The site on UPF0122 protein SAMN03080599_00466, from Acidaminobacter, posed a problem of mixed chemistry. Its largely helical surface was crowded with glutamates and aspartates, with phenylalanines, leucines and isoleucines set among them. An antibody Fv had to cover those nonpolar groups without stranding carboxylates away from water. All structures and binding outcomes described here came from computational prediction, and none was measured.

Target: MFDKKIKLGTMFEFYGQLLTEKQQEILEDYCILDLSFGEISEELGISRQAVYDTIKRAEKQLDQYEDKLGMAARFEQREKAIRHLVDGMREIDVKISEEAEASELHERISELIREASDILE

Starting Fv: VH: EVKLLESGPGLVQPSQTLSLTCTVSGFSLRFQYISWVRQPPGKGLEWIAAIRFEFDTEYNSALKSRLSINRDTSKSQVFLKMNSLQTEDTAIYFCTRGWNRRYLAYWGPGTMVTVSS VL: DIQMTQSPPSLSASLGDKVTITCQASQDVTNNLAWYQQKPGKAPRQLIRYASRLRLGTPSRFSGSGSGRDFSFSISNVASEDIASYYCLQANSGNTFGAGTKLEIK

In silico complex, binder last:
């Protein structure tokens, strides 16, 4: 349940603009503003069941978009890979900085860290 | 619950670089849209920049050449830098949270920045 | 860039009045428009989003309408706690605030 809402919020951030305006408004309330079904029901003047049904339909549509497009999975894989490289280069740079005779390697590693970090930005 | 808090230098001199920090709590920064908005004393609101991911940034076109926005999700912080400060950059600077660069639903209390000799 | 023309720049009203503030966008922004209230010394508070949808906790005497390029914001039965500055924000392409409207009570 908690994990399901976090997953929904993640998919909404990637694909929410492909949903109807009504779905976007309800998912913004639910995932971003953290309103309860009852609070959303009161705000929109619709039943709690209608709120639930809208969220369930949107969740299914978002899952279908990710199944076909894989944008969230690819983004996560790229971010993870680049962070792994940056972390590895920083670990090496710390060890190089501890060596009295390694200033050239330190400069080279620092440059690679900067280049990789710029890609993440 | 959801909380944003700005911090900055208070007083800076013209031509220097402004550095501001927004610290967020009550939500994960990783996928969240964070904006900066400023307000000169006695004047209106001006949106300046936004960030969602490390490379998903947007800037007010009139200020873009002087601005840089970055974040550190491990510290739950968003950073704004503004180069070549002038006295007209004197303002209260707010950070805000919204979805998809829109609607700016949660606001910090703001931090005053005075640019003066 | 989308420009927002907000009017009037200031208003003076009696308690119980109805007041109306307008915003005009330089381009079609569909319903991607919000309204904010800012009391002196405070951060802005969002009252309305999607042009007409009241945020939870916004009194029902506040309303918004419009789409495309022309938008209105109204306060019916103005109360003393409504003394504030009001801003529209378009969020269709980037973010652009109107210049603001200062509401005072006579």
């Amino acid at each position: 349940m908690f994990d399901k809402k976090i997953k929904l919020g993640t998919m909404f951030e990637f694909y929410g603009q492909l949903l109807t305006e009504k779905q976007q408004e309800i998912l913004e309330d639910y995932c971003i503003l953290d309103l309860s079904f009852g609070e959303i029901s009161e705000e929109l003047g619709i039943s709690r069941q209608a709120v639930y049904d809208t969220i369930k339909r949107a969740e299914k549509q978002l899952d279908q978009y990710e199944d076909k497009l894989g944008m969230a999975a690819r983004f996560e894989q790229r971010e993870k890979a680049i962070r792994h490289l940056v972390d590895g280069m920083r670990e090496i740079d710390v060890k190089i900085s501890e060596e009295a005779e390694a200033s050239e390697l330190h400069e080279r590693i620092s440059e690679l860290i900067r280049e990789a970090s710029d890609i993440l930005e | 619950e959801v909380k944003l808090l700005e911090s900055g230098p208070g007083l800076v001199q013209p031509s220097q670089t402004l550095s501001l920090t927004c610290t967020v709590s009550g939500f994960s920064l990783r996928f969240q849209y964070i904006s900066w908005v400023r307000q000169p004393p006695g004047k209106g609101l001006e949106w300046i920049a936004a960030i969602r991911f490390e490379f998903d940034t947007e800037y007010n076109s009139a200020l873009k050449s002087r601005l840089s926005i970055n974040r550190d999700t491990s510290k739950s912080q968003v950073f704004l830098k503004m180069n070549s400060l002038q006295t007209e950059d004197t303002a209260i600077y707010f950070c805000t949270r919204g979805w998809n660069r829109r609607y700016l639903a949660y606001w910090g209390p703001g931090t005053m920045v005075t640019v003066s000799s | 860039d989308i420009q927002m023309t907000q009017s009037p720049p200031s208003l003076s009203a009696s308690l119980g009045d109805k007041v109306t503030i307008t915003c005009q966008a330089s381009q079609d922004v569909t319903n991607n428009l919000a309204w904010y209230q800012q009391k002196p010394g405070k951060a802005p508070r969002q009252l309305i989003r999607y042009a007409s949808r009241l945020r939870l906790g916004t009194p029902s005497r506040f309303s918004g309408s419009g789409s495309g390029r022309d938008f209105s914001f109204s306060i019916s039965n103005v109360a003393s706690e409504d003394i504030a500055s009001y801003y529209c924000l378009q969020a269709n392409s980037g973010n652009t605030f109107g210049a603001g409207t200062k509401l005072e009570i006579k």

Residues are numbered sequentially along each chain, and those without a VH or VL label belong to the target. In the starting model, VH Trp99 lay against Phe12, Gly16, Gln24, Glu28 and Ile32, while VL Arg49 and Arg53 faced the acidic patch around Glu25, Asp29 and Glu43. Each mutant was compared with the parent sequence, meaning the best design up to that point.

A mutant combining VH R97T, VH Y106E and VL R53P was predicted to be damaging. VH Arg97 had hydrogen-bonded to the Ile32 backbone, VH Tyr106 had covered Leu33, and VL Arg53 had paired with Glu25, Asp29 and Glu43. No reliable pose emerged. Removing positive charge and adding a carboxylate probably suited this acidic surface poorly, though no single swap could be blamed.

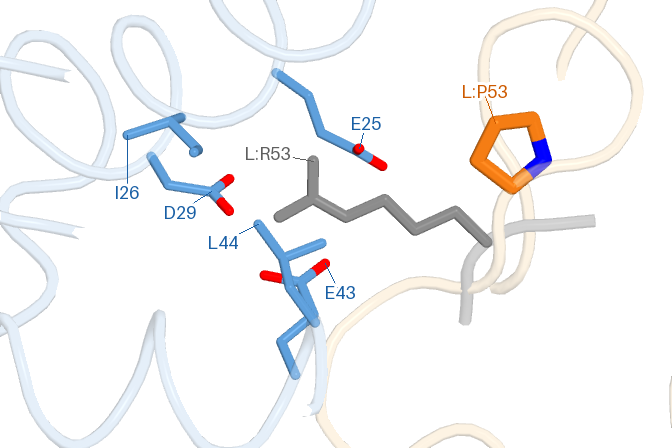
VL R53P beside Glu25, Asp29, Glu43 and Leu44, with the old side chain gray, the new one orange and target residues blue. Each close-up shows one of several predicted models, with close polar atoms joined by dashes; a bond that most other predictions lack is treated as absent in the text.

Together, VH F31I, F53Y and N100F were predicted to be tolerated. In CDR-H1, VH Ile31 touched Gly9 and Thr10, where phenylalanine had reached Thr10, Glu13 and Phe14. VH Tyr53 kept Phe75 and added Phe14, and VH Phe100 rested on Gln17, which asparagine had only grazed. The packing was redistributed without evident gain.

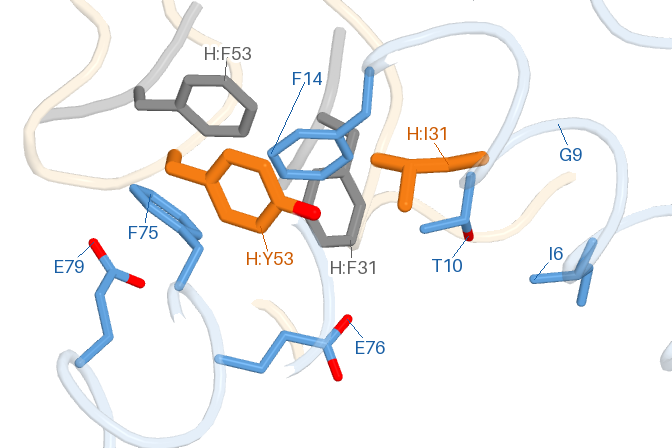
VH F31I and F53Y near Gly9, Thr10, Phe14 and Phe75.

VH R30A and F55R with VL R55F gave what was expected to be a weaker binder. In the parent, VH Arg30 had formed a salt bridge with Glu76, VH Phe55 had packed against Leu120, and VL Arg55 had hovered near Leu33 and Glu43. The mutant could not be placed with confidence, leaving the cause unresolved.

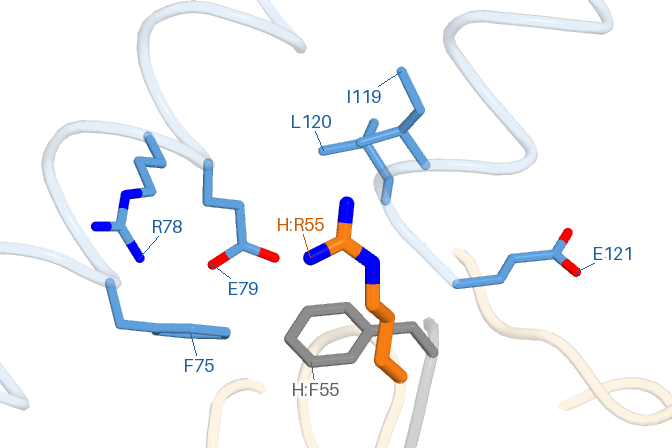
VH F55R near Phe75, Leu120 and Glu121.

The combination of VH F31G, VL N31Q and VL R55K was predicted to be harmful. Glycine removed the ring that had covered Thr10, Glu13 and Phe14, while the VL swaps were conservative changes at marginal contacts. Lost packing was a plausible cause, but there was no dependable pose to check.

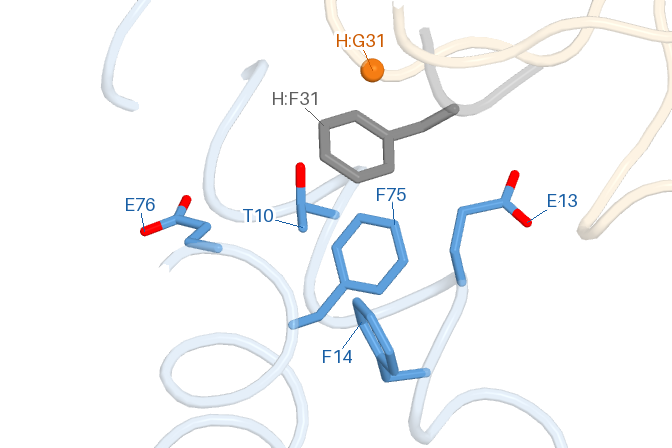
VH F31G beside Thr10, Glu13 and Phe14.

On its own, VH Y106L was predicted to be advantageous, and it entered the parent sequence. Leucine only brushed Leu33, where tyrosine had packed. Elsewhere, VH Trp99 gained a hydrogen bond to the Phe12 backbone and VL Arg49 gained one to the Glu25 backbone. A smaller side chain at this end of CDR-H3 may have let its neighbours settle better.

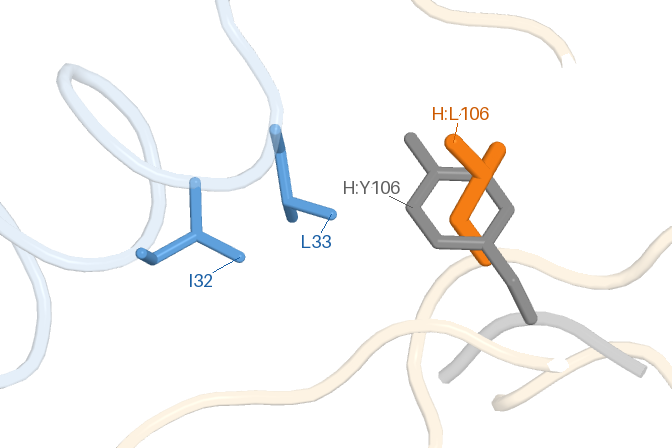
VH Y106L next to Ile32 and Leu33.

Next came VH F31R, VH F53Y and VL L56Y, a set predicted to be damaging. The original residues had packed on Thr10, on Phe14 and Phe75, and on Glu43, respectively, and the mutant had no trustworthy pose. Since VH F53Y had appeared in a tolerated mutant, suspicion fell more on the other swaps.

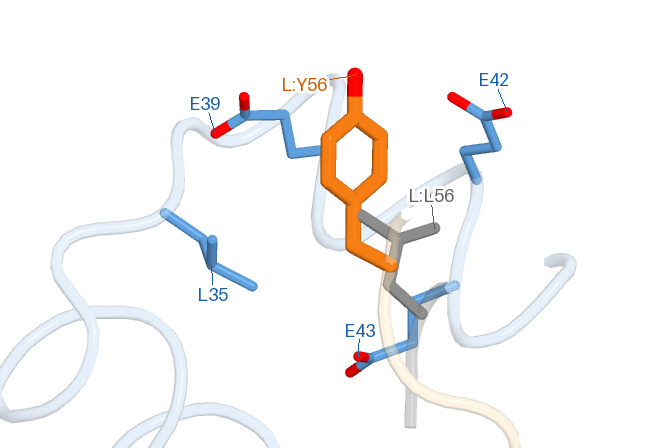
VL L56Y near Glu39, Glu42 and Glu43.

VH N100L with VL N31G and L54Y was predicted to be harmless, leaving the parent sequence in place. VH Leu100 still packed on Gln17 but lacked the parent's hydrogen bond to Glu13, and VH Trp99 lost its bond to Phe12. VL Gly31 gave up a faint contact with Glu21, while VL Tyr54, like leucine, scarcely reached Glu43.

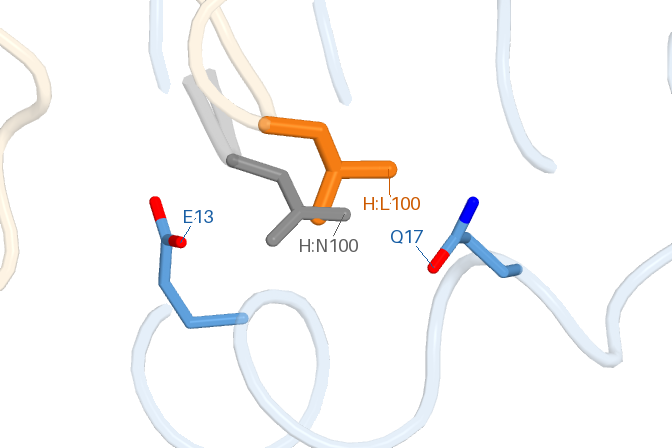
VH N100L beside Glu13 and Gln17.

Tested alone, VH N100Q was predicted to be tolerated and was not retained. The longer amide hydrogen-bonded to Gln17 and the Glu13 backbone, but the backbone bonds made by VH Trp99 and VL Arg49 disappeared. Gains and losses seem to have cancelled.

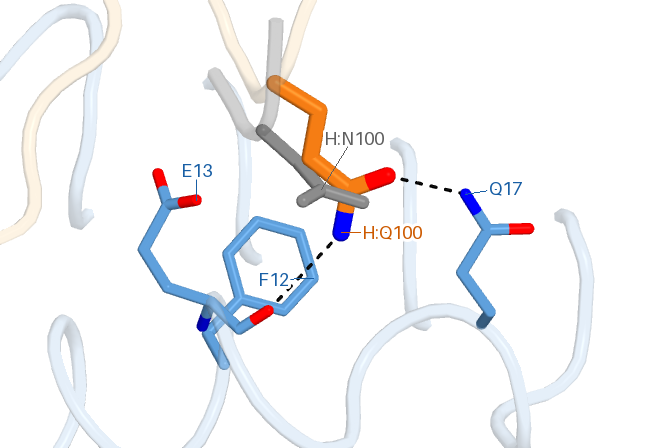
VH N100Q with Phe12, Glu13 and Gln17.

Combining VH F31I, Q32G and N100Q produced an expected stronger binder, which became the parent sequence. VH Ile31 moved from phenylalanine's contact with Thr10 to Ile6, Gly9 and Glu13, and VH Gln100 bonded to Gln17. VH Gly32 made a backbone hydrogen bond to Glu13, where glutamine had made no steady contact. Meanwhile VH Glu54 lost its salt bridge to Arg83. Glycine may have let CDR-H1 approach the helix, although it was never tested alone.

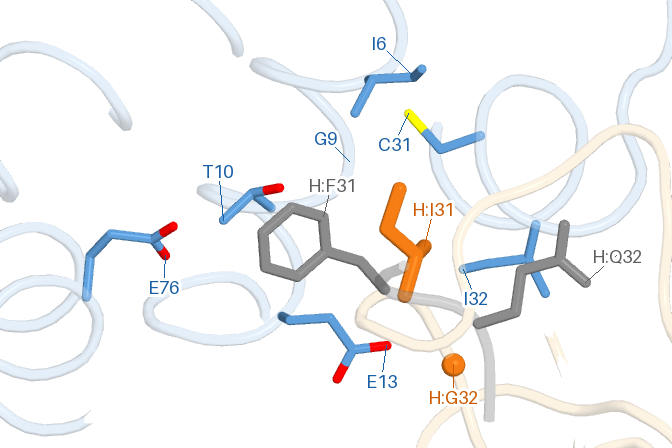
VH F31I and Q32G near Ile6, Gly9, Thr10 and Glu13.

The single swap VL R55A was predicted to be harmful. By now this CDR-L2 arginine formed a salt bridge with Glu43, which alanine could hardly reach, and VL Arg49 also lost its pairing with Glu25. New salt bridges elsewhere did not compensate, suggesting that the charge here mattered.

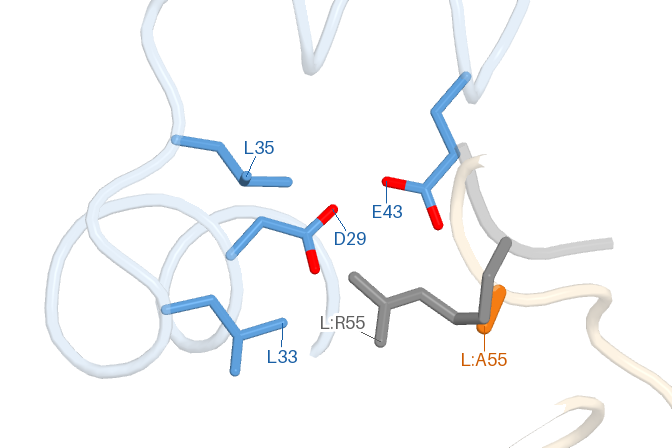
VL R55A near Asp29, Leu33 and Glu43.

VH E54N was predicted to be helpful and was carried forward. The CDR-H2 glutamate had packed on Phe75, whereas asparagine only skimmed it, and VH Arg52 lost a salt bridge to Glu13. These contacts did not explain the gain. Removing a negative charge facing an acidic protein was a reasonable guess.

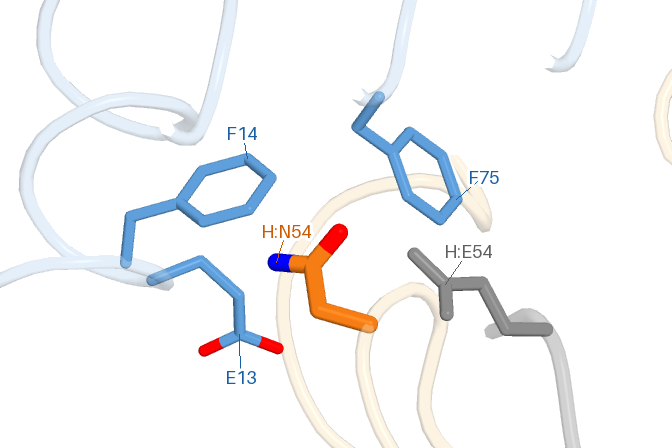
VH E54N near Glu13, Phe14 and Phe75, with the old binder laid onto the new pose.

With VH F55G, the Fv was expected to be a stronger binder, and this became the parent sequence. The phenylalanine no longer had a steady partner, and glycine barely met Glu121. The gains lay in CDR-H3, where VH Trp99 packed on Glu28, VH Gln100 bonded to the Glu13 backbone and VH Arg102 bonded to Gln24. Shedding an idle ring perhaps allowed a better overall seating.

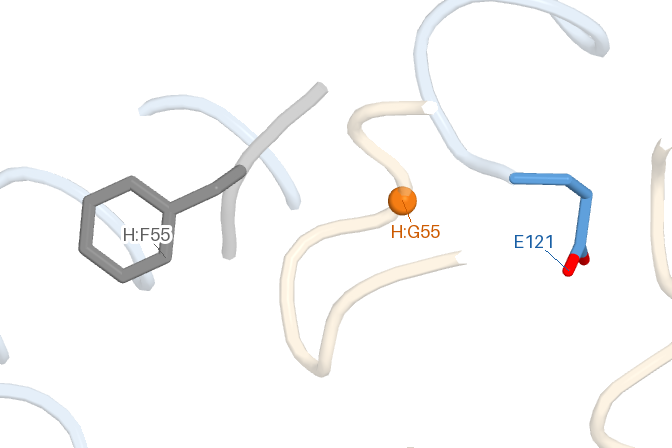
VH F55G near Glu121, with the old binder laid onto the new pose.

VH I31M and F53M with VL L56Y were predicted to be severely damaging. VH Met31 shifted from Ile6 and Gly9 to Thr10 and Glu13, while VH Met53 and VL Tyr56 kept their predecessors' partners. VH Asn54 lost its packing on Phe75, and VH Arg102 its bond to Gln24. Flexible methionines may have fitted less snugly, but these modest changes hardly accounted for so large a drop.

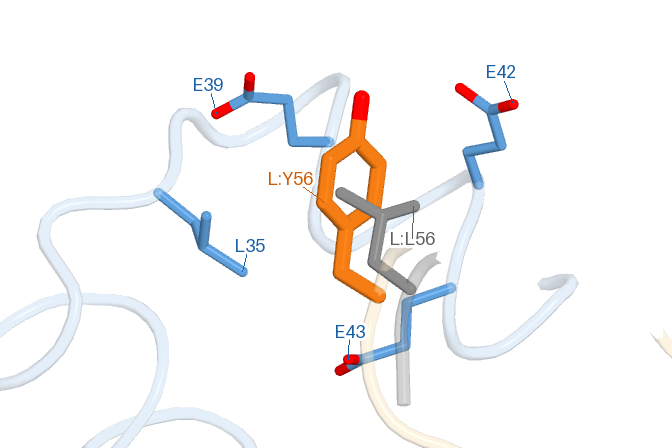
VL L56Y beside Leu35, Glu39, Glu42 and Glu43.

A mutant carrying VH Y33R, VH G98S and VL N92G was predicted to be advantageous, and all three swaps were kept. VH position 33 and VL position 92 made no steady contact before or after, and VH Ser98 grazed Ile32 as glycine had. VL Tyr50 traded a hydrogen bond with Glu28 for packing on Glu21. Added positive charge or altered loop shape might have contributed, but the contacts gave no clear answer.

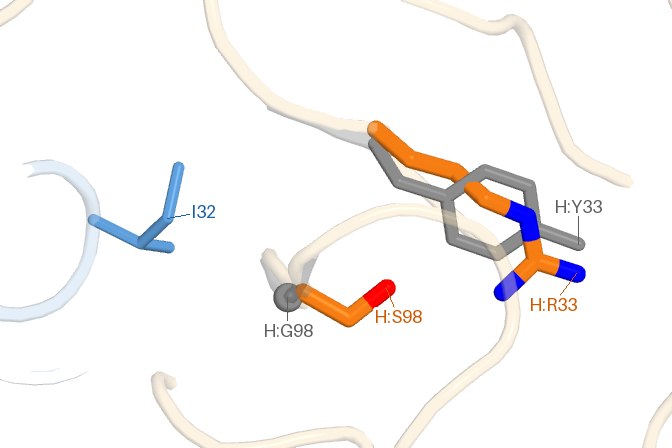
VH G98S and Y33R, shown with Ile32.

The reversion VH L106Y was expected to give a weaker binder, so leucine stayed. Tyrosine packed on Leu33 as leucine did and added a hydrogen bond to its backbone, yet VH Val2 lost Asp34 and VL Tyr50 lost Glu21. Leucine was thus preferred in two backgrounds, perhaps because the larger ring disturbed the surrounding fit.

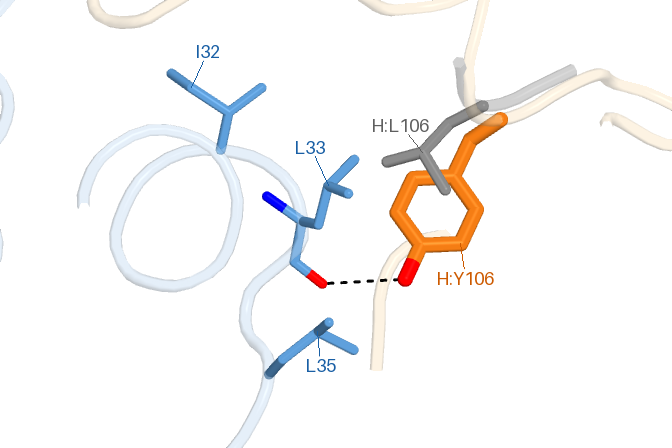
VH L106Y beside Ile32, Leu33 and Leu35.

The best design carried VH F31I, Q32G, Y33R, E54N, F55G, G98S, N100Q and Y106L, plus VL N92G. It was expected to be a much stronger binder than the starting Fv, with a confidently modelled interface.

Final Fv: VH: EVKLLESGPGLVQPSQTLSLTCTVSGFSLRIGRISWVRQPPGKGLEWIAAIRFNGDTEYNSALKSRLSINRDTSKSQVFLKMNSLQTEDTAIYFCTRSWQRRYLALWGPGTMVTVSS VL: DIQMTQSPPSLSASLGDKVTITCQASQDVTNNLAWYQQKPGKAPRQLIRYASRLRLGTPSRFSGSGSGRDFSFSISNVASEDIASYYCLQAGSGNTFGAGTKLEIK

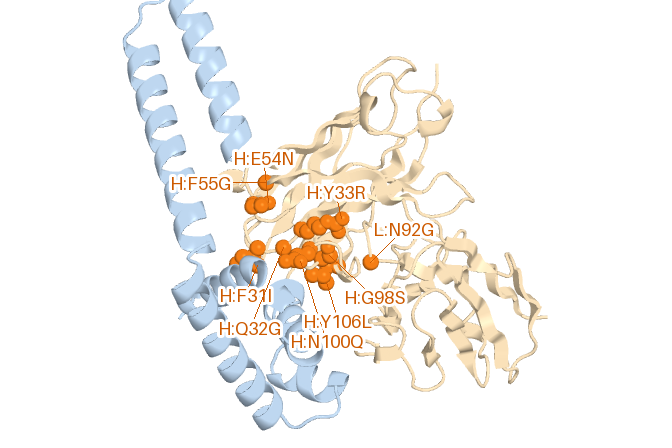
The final complex, with the target pale blue, the binder pale orange and side chains differing from the start as orange spheres.

The predictions favored a nonpolar core flanked by positive charge. VH Trp99, never varied, spanned the surface from Phe12 to Ile32, with VH Arg97 holding the Ile32 backbone. VL Arg49, Arg53 and Arg55 met the acidic patch, though only VL Arg55 was tested alone. Leucine suited VH 106 against Leu33, and VH Ile31 with Gly32 fitted the helix from Ile6 to Glu13. VH Phe53 covered Phe14, followed by a neutral residue at VH 54 and glycine at VH 55, while VH 100 accepted varied side chains against Gln17.

The models argued against stripping arginines from the acidic patch, keeping a carboxylate at VH 54, or placing aromatic bulk at VH 55 or 106. Tyrosine at VL 56 and glycine, arginine or methionine at VH 31 appeared only in combinations that fared worse, so they remained suspect without being individually established as harmful.